Client: The target is a thioredoxin domain-containing protein from Paenibacillaceae, possibly one domain of it, and the binder is a nanobody, numbered sequentially rather than by an antibody scheme.

Target: MPLKEITEQELLQSLDSNQERQAVLFFTPMCGTCQVGERMLEVVEATGRSVPLYKLNINYAPKLREQWRIESVPGVAVMQGGELLHKEYAMRSVDHLFEYLREDKLYPV

Starting nanobody: QVQLVESGGGLVQVGGSLRLSCVVSGSFSNYVLIGWYRQAPGKRREMVADISWSGSLYYAGSVKGRFTISRDNAKKTSYLQMNNVKPEDTGVYYCRLVIYAVYWGQGTQVTVSS

What is the site like?

Consultant: It spans two helical stretches of the target, around T47 and F98, and loop residues including R49 and D104. The nanobody's V32 and L33 in CDR1 cover F98 and its neighbors, S54 and Y58 in CDR2 hydrogen-bond to E99 and D104 respectively, and R96 in CDR3 holds the T47 backbone. All structures and binding verdicts here come from computation, not measurement.

Client: The first step is V98L/Y100N in the nanobody's CDR3. V98 grazes the target's V43 and T47, and Y100 grazes V43 and V94.

Consultant: The pair is predicted to be severely damaging, and no reliable pose emerges. Leucine may crowd the helix, but the two effects cannot be separated.

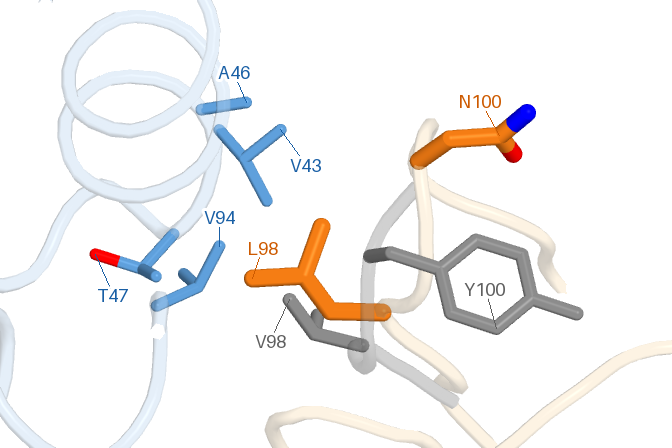
V98L/Y100N near the target's V43, A46, T47 and V94, with old side chains gray, new ones orange and target residues blue. The close-ups each come from a single predicted structure, whose polar contacts are dashed; only those that persist from model to model count as bonds in the text.

Client: What about Y100D alone, replacing that lightly touching ring?

Consultant: It is predicted to strengthen binding and becomes the running best. Aspartate still skims V43 and V94, while the binder's S54 loses its hydrogen bond to E99. The ring seems dispensable, though the contacts don't explain the gain.

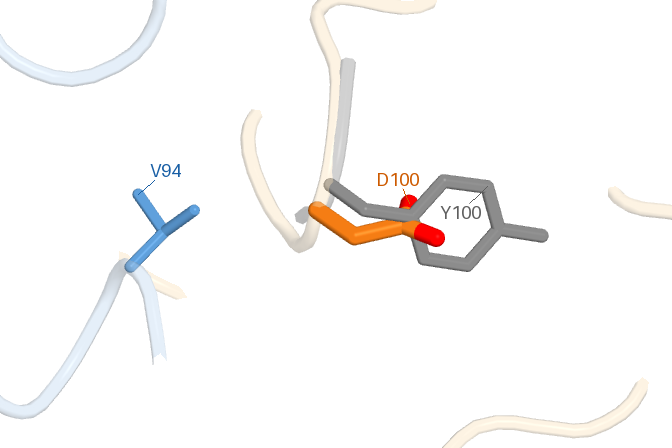
Y100D beside the target's V94.

Client: In CDR2, D50 just reaches the target's R49, while Y58 lies against R49 and hydrogen-bonds to D104. How does D50N/Y58M fare?

Consultant: It is far less likely to bind, by the model, with no dependable pose. Removing both a negative charge and an aromatic ring may leave R49 poorly partnered.

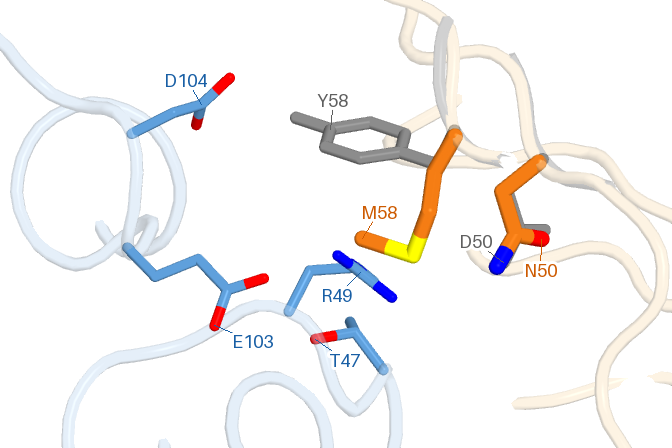
D50N/Y58M overlaid on the earlier pose, near the target's R49 and D104.

Client: And S56Y/D100P? The binder's S56 brushes D104, and D100 brushes V43 and V94.

Consultant: Predicted binding weakens sharply, and the placement is uncertain. Tyrosine adds bulk and proline restricts the CDR3 backbone; either could be responsible.

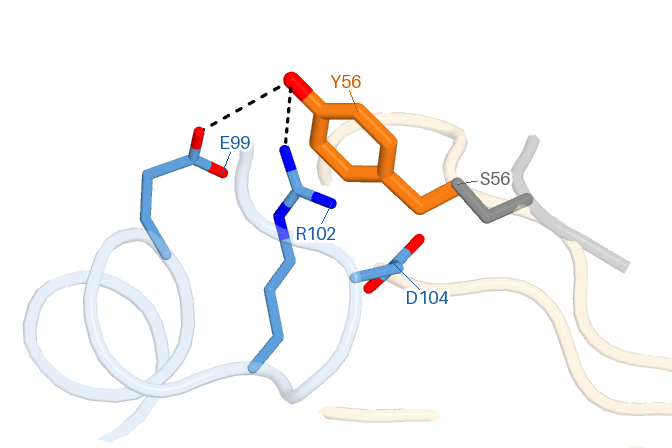
S56Y near the target's E99, R102 and D104.

Client: A101 in CDR3 makes glancing contact with the target's V43. What does A101I do?

Consultant: This substitution is predicted to be damaging. Isoleucine touches V43 just as lightly, so the contacts offer no clear cause.

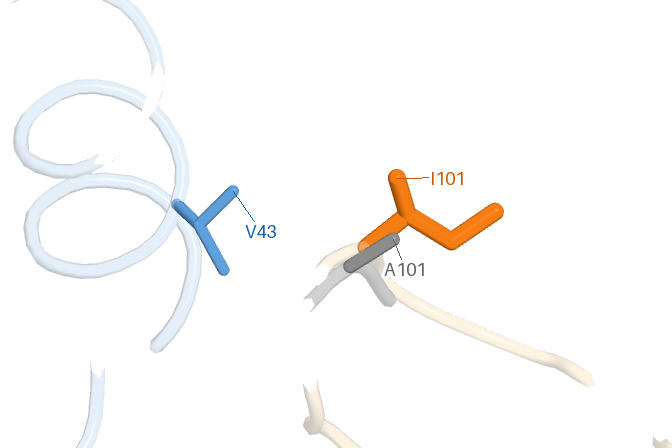
A101I beside the target's V43.

Client: Take Y58N/A101E, changing the tyrosine on R49 and D104 and the alanine near V43.

Consultant: That is predicted to be tolerated, about level with the running best, which stays. N58 keeps only R49, and E101 grazes V43. The binder's D50 gains a salt bridge to R49 and S56 hydrogen-bonds to R49 and D104, perhaps offsetting the loss of R96's and V98's hold on T47.

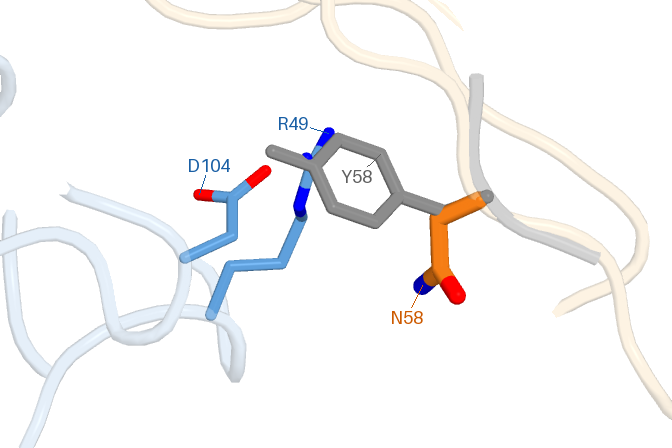
Y58N near the target's R49 and D104.

Client: The binder's R96 rests on T47 and hydrogen-bonds to the A46 and T47 backbone, while D100 skims V43 and V94. What of R96T/D100F?

Consultant: The model makes binding much less likely and cannot settle on a pose. Threonine is probably too short to reach those backbone oxygens, though phenylalanine may contribute.

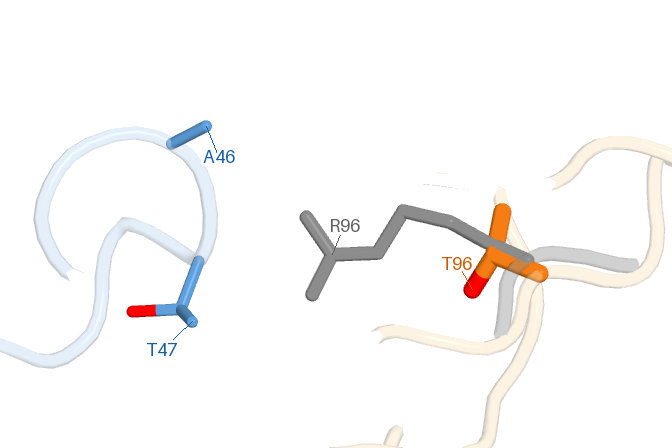
R96T overlaid on the earlier pose, by the target's A46 and T47.

Client: D50L/Y58D returns to the binder's two neighbors of R49, the second also bonded to D104. What happens?

Consultant: Heavy damage is predicted, without a trustworthy pose. Plausibly leucine cannot answer R49's charge, and the new aspartate is repelled by D104.

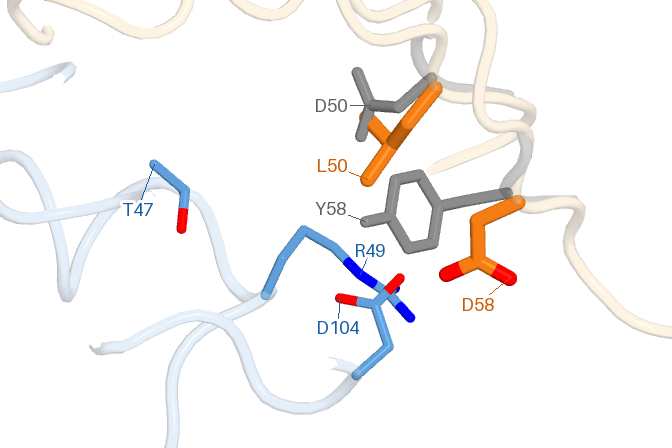
D50L/Y58D overlaid on the earlier pose, near the target's R49 and D104.

Client: The binder's V32 sits against V94, D95 and F98, and its V98 now sits against T47. How about V32R/V98S?

Consultant: It is predicted to weaken binding greatly, leaving no convincing pose. Both valines meet largely nonpolar surfaces, which a long charged chain and a small polar one probably suit poorly.

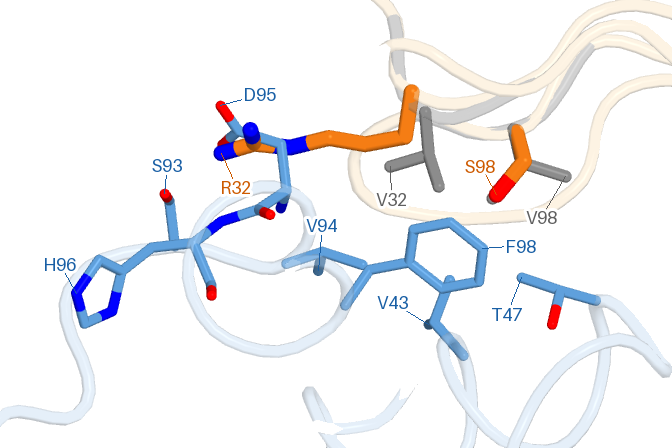
V32R/V98S overlaid on the earlier pose, near the target's T47, V94, D95 and F98.

Client: And Y58N/R96H, replacing the binder's contacts with R49 and D104 and with the A46 and T47 backbone?

Consultant: This design is less likely to bind, by the model. N58 keeps R49, which again gains bonds from D50 and S56, but H96 only grazes A46. Since Y58N was tolerated alongside A101E, the shorter histidine is the likelier cause.

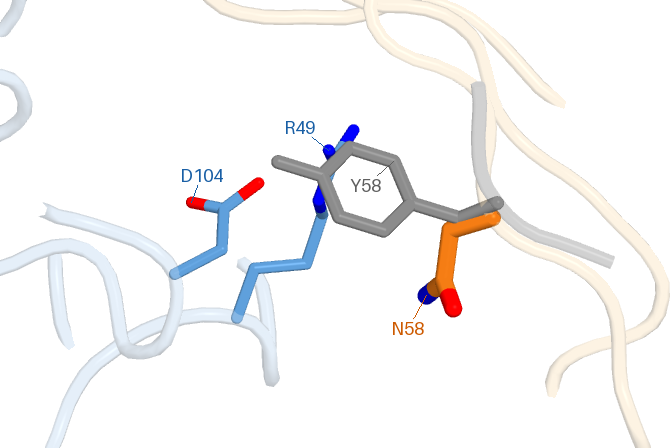
Y58N beside the target's R49 and D104.

Client: I99 in CDR3 lightly touches the target's V43 and V94. What does I99V give?

Consultant: Predicted binding is essentially unchanged, so the running best stands. Valine makes the same faint contacts, suggesting the extra carbon does little here.

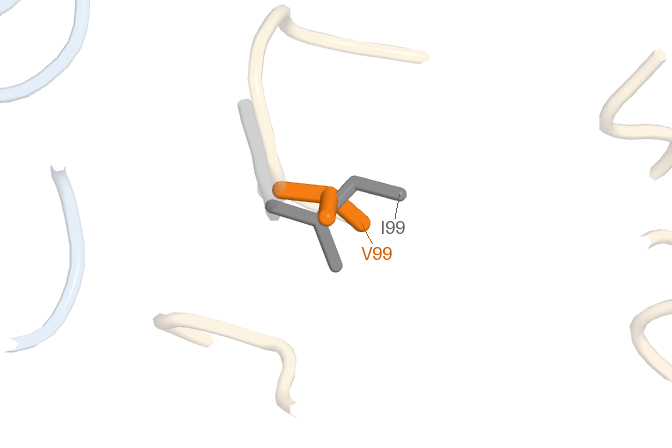
I99V, with no target residue near enough to draw.

Client: Neither F28 in CDR1 nor S54 in CDR2 steadily touches the target in the running best. What about F28Y/S54R?

Consultant: The pair is predicted to be advantageous and is carried forward. R54 forms a salt bridge with D95 and lies against H96 and E99, while Y28 makes no lasting contact. The binder's framework M47 and D50 close onto R49, D50 with a salt bridge, although V32 leaves D95 and Y58 loses its hydrogen bond to D104. Arginine meeting an acidic helix face is the likely explanation, but it isn't tested alone.

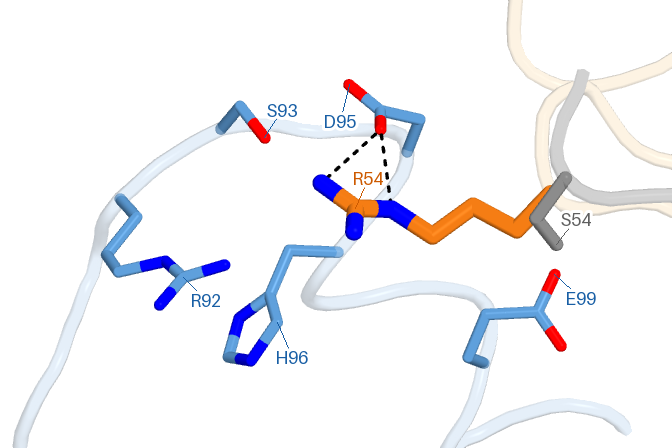
S54R, with the old binder overlaid on the new pose, near the target's D95, H96 and E99.

Client: Now I99V/A101I together. The binder's I99 grazes V43, and A101 has no stable contact.

Consultant: Binding is more likely, by the model, making this the running best. V99 still grazes V43 and I101 has no steady partner, so the contacts don't account for it. On the earlier design these substitutions were respectively neutral and damaging in the predictions, so context seems to matter.

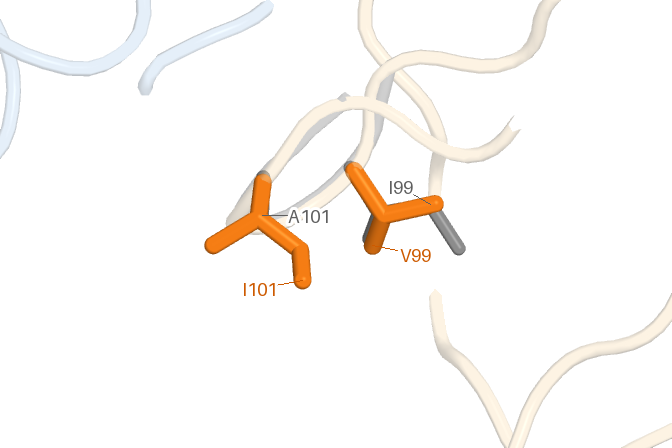
I99V/A101I, with no target residue close enough to show.

Client: The binder's L33 nestles among T47, R49 and F98, and R54 engages D95, H96 and E99. How does L33F/R54L do?

Consultant: A steep fall in binding is predicted, with no credible pose. Leucine cannot form the salt bridge to D95, and phenylalanine may overfill L33's space.

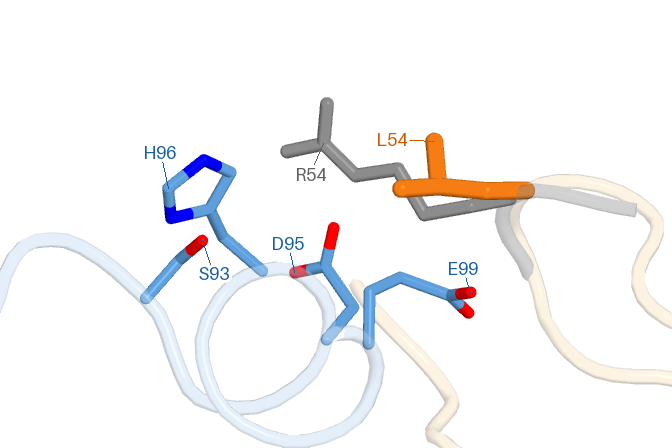
R54L overlaid on the earlier pose, near the target's D95, H96 and E99.

Client: What about V32I/S52V? The binder's V32 contacts V94 and F98; S52 in CDR2 contacts F98 and hydrogen-bonds to E99.

Consultant: It is predicted to be very damaging, and the pose shifts. I32 adds D95, while V52 meets R49 and F98 but cannot bond to E99. R54 gains a backbone hydrogen bond with R102, yet the binder's L33, M47 and W53 lose F98, R49 and D95 respectively. Extra bulk around F98 may displace the nanobody.

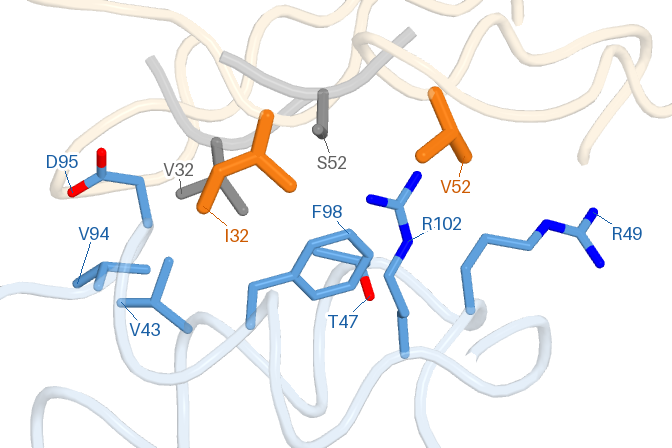
V32I/S52V near the target's R49, V94, D95 and F98.

Client: The binder's S56 now hydrogen-bonds to E99 and R102 and leans on R102. What does S56Y do alone?

Consultant: It is predicted to weaken binding substantially. Tyrosine keeps R102 but loses E99. Elsewhere, D50's salt bridge and M47's contact with R49 disappear, as does S52's contact with F98, despite gains including an R54 salt bridge to E99. The ring probably pushes CDR2 out of its fit.

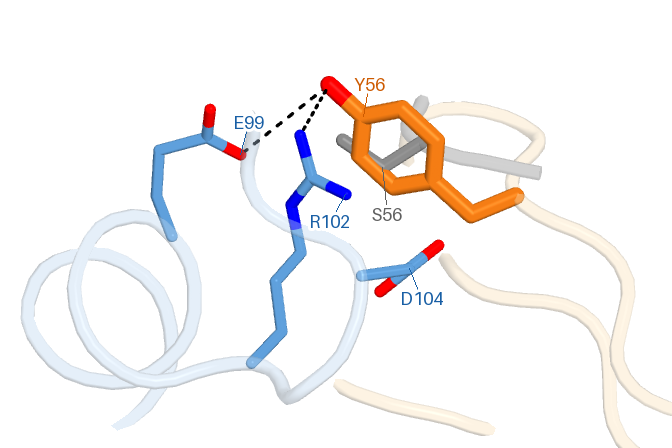
S56Y among the target's E99, R102 and D104.

Client: And S56P/Y58D, changing that same serine and the tyrosine lying on R49 and D104?

Consultant: By the model, it is far less likely to bind. P56 touches R102 without either hydrogen bond, and M47 leaves R49. D58 makes a salt bridge with R49 but sits near the like-charged D104, so repulsion and lost hydrogen bonds may outweigh it.

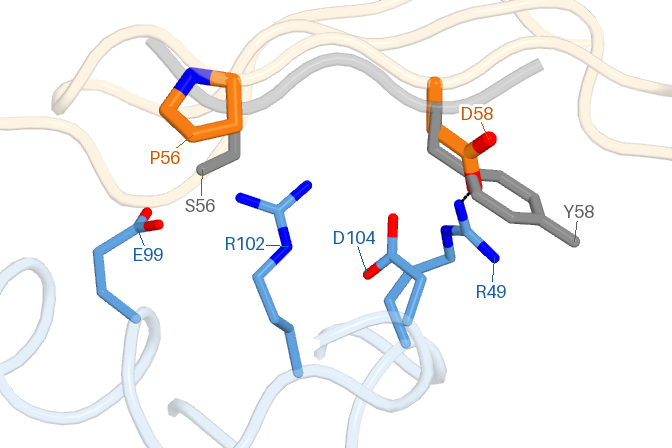
S56P/Y58D near the target's R49, E99, R102 and D104.

Client: What does R96I do to the binder's hold on T47 and the backbone of A46 and T47?

Consultant: The predicted damage is large. Isoleucine makes no steady contact, and Y58 slips off D104. This single substitution suggests that arginine's reach and hydrogen-bond donors matter, consistent with the threonine and histidine variants.

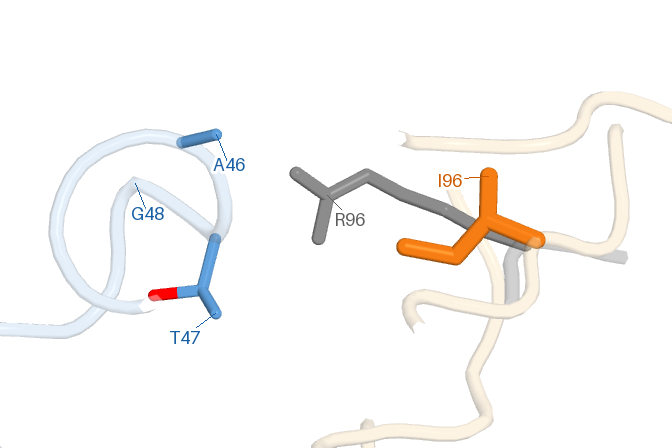
R96I beside the target's A46, T47 and G48.

Client: Consider V32M/V98I, with the binder's V32 on V94 and F98 and its V98 on T47.

Consultant: Binding is predicted to weaken drastically, and no firm pose results. Both replacements stay hydrophobic but are larger, which suggests limited room at one or both positions.

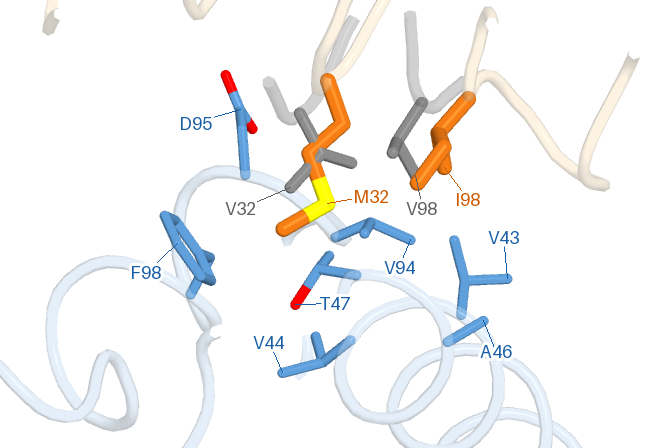
V32M/V98I near the target's T47, V94 and F98.

Client: Which design is best overall?

Consultant: The one carrying F28Y/S54R/I99V/Y100D/A101I. It has a confidently modelled interface and is far more likely to bind than the start, by the model.

Final nanobody: QVQLVESGGGLVQVGGSLRLSCVVSGSYSNYVLIGWYRQAPGKRREMVADISWRGSLYYAGSVKGRFTISRDNAKKTSYLQMNNVKPEDTGVYYCRLVVDIVYWGQGTQVTVSS

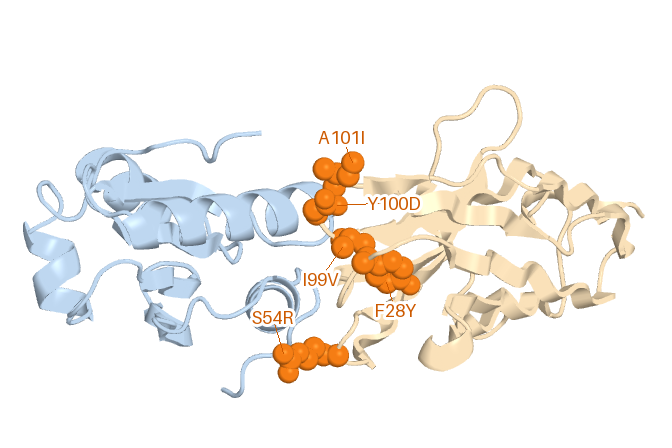
The final complex, target pale blue and binder pale orange, with side chains changed from the start as orange spheres.

Client: So what does this target want from a binder?

Consultant: The predictions favor compact hydrophobic side chains at binder positions 32, 33 and 98, against the target's V94, F98 and T47, though that evidence comes from paired substitutions. Around these, they favor arginine at 96 for the A46 and T47 backbone, arginine at 54 for D95, and aspartate at 50 for R49. Small serines at 52 and 56 supply hydrogen bonds to E99, with S56 also reaching R102. Tyrosine at 58 covers R49 and D104, although asparagine can be tolerated.

They disfavor added bulk at 32, 33, 52, 56 and 98, shorter residues at 96, loss of charge at 50 or 54, and an acid at 58 beside D104. Positions 99 to 101 hardly touch the target yet affect predicted binding, so substitutions there are best judged in combination.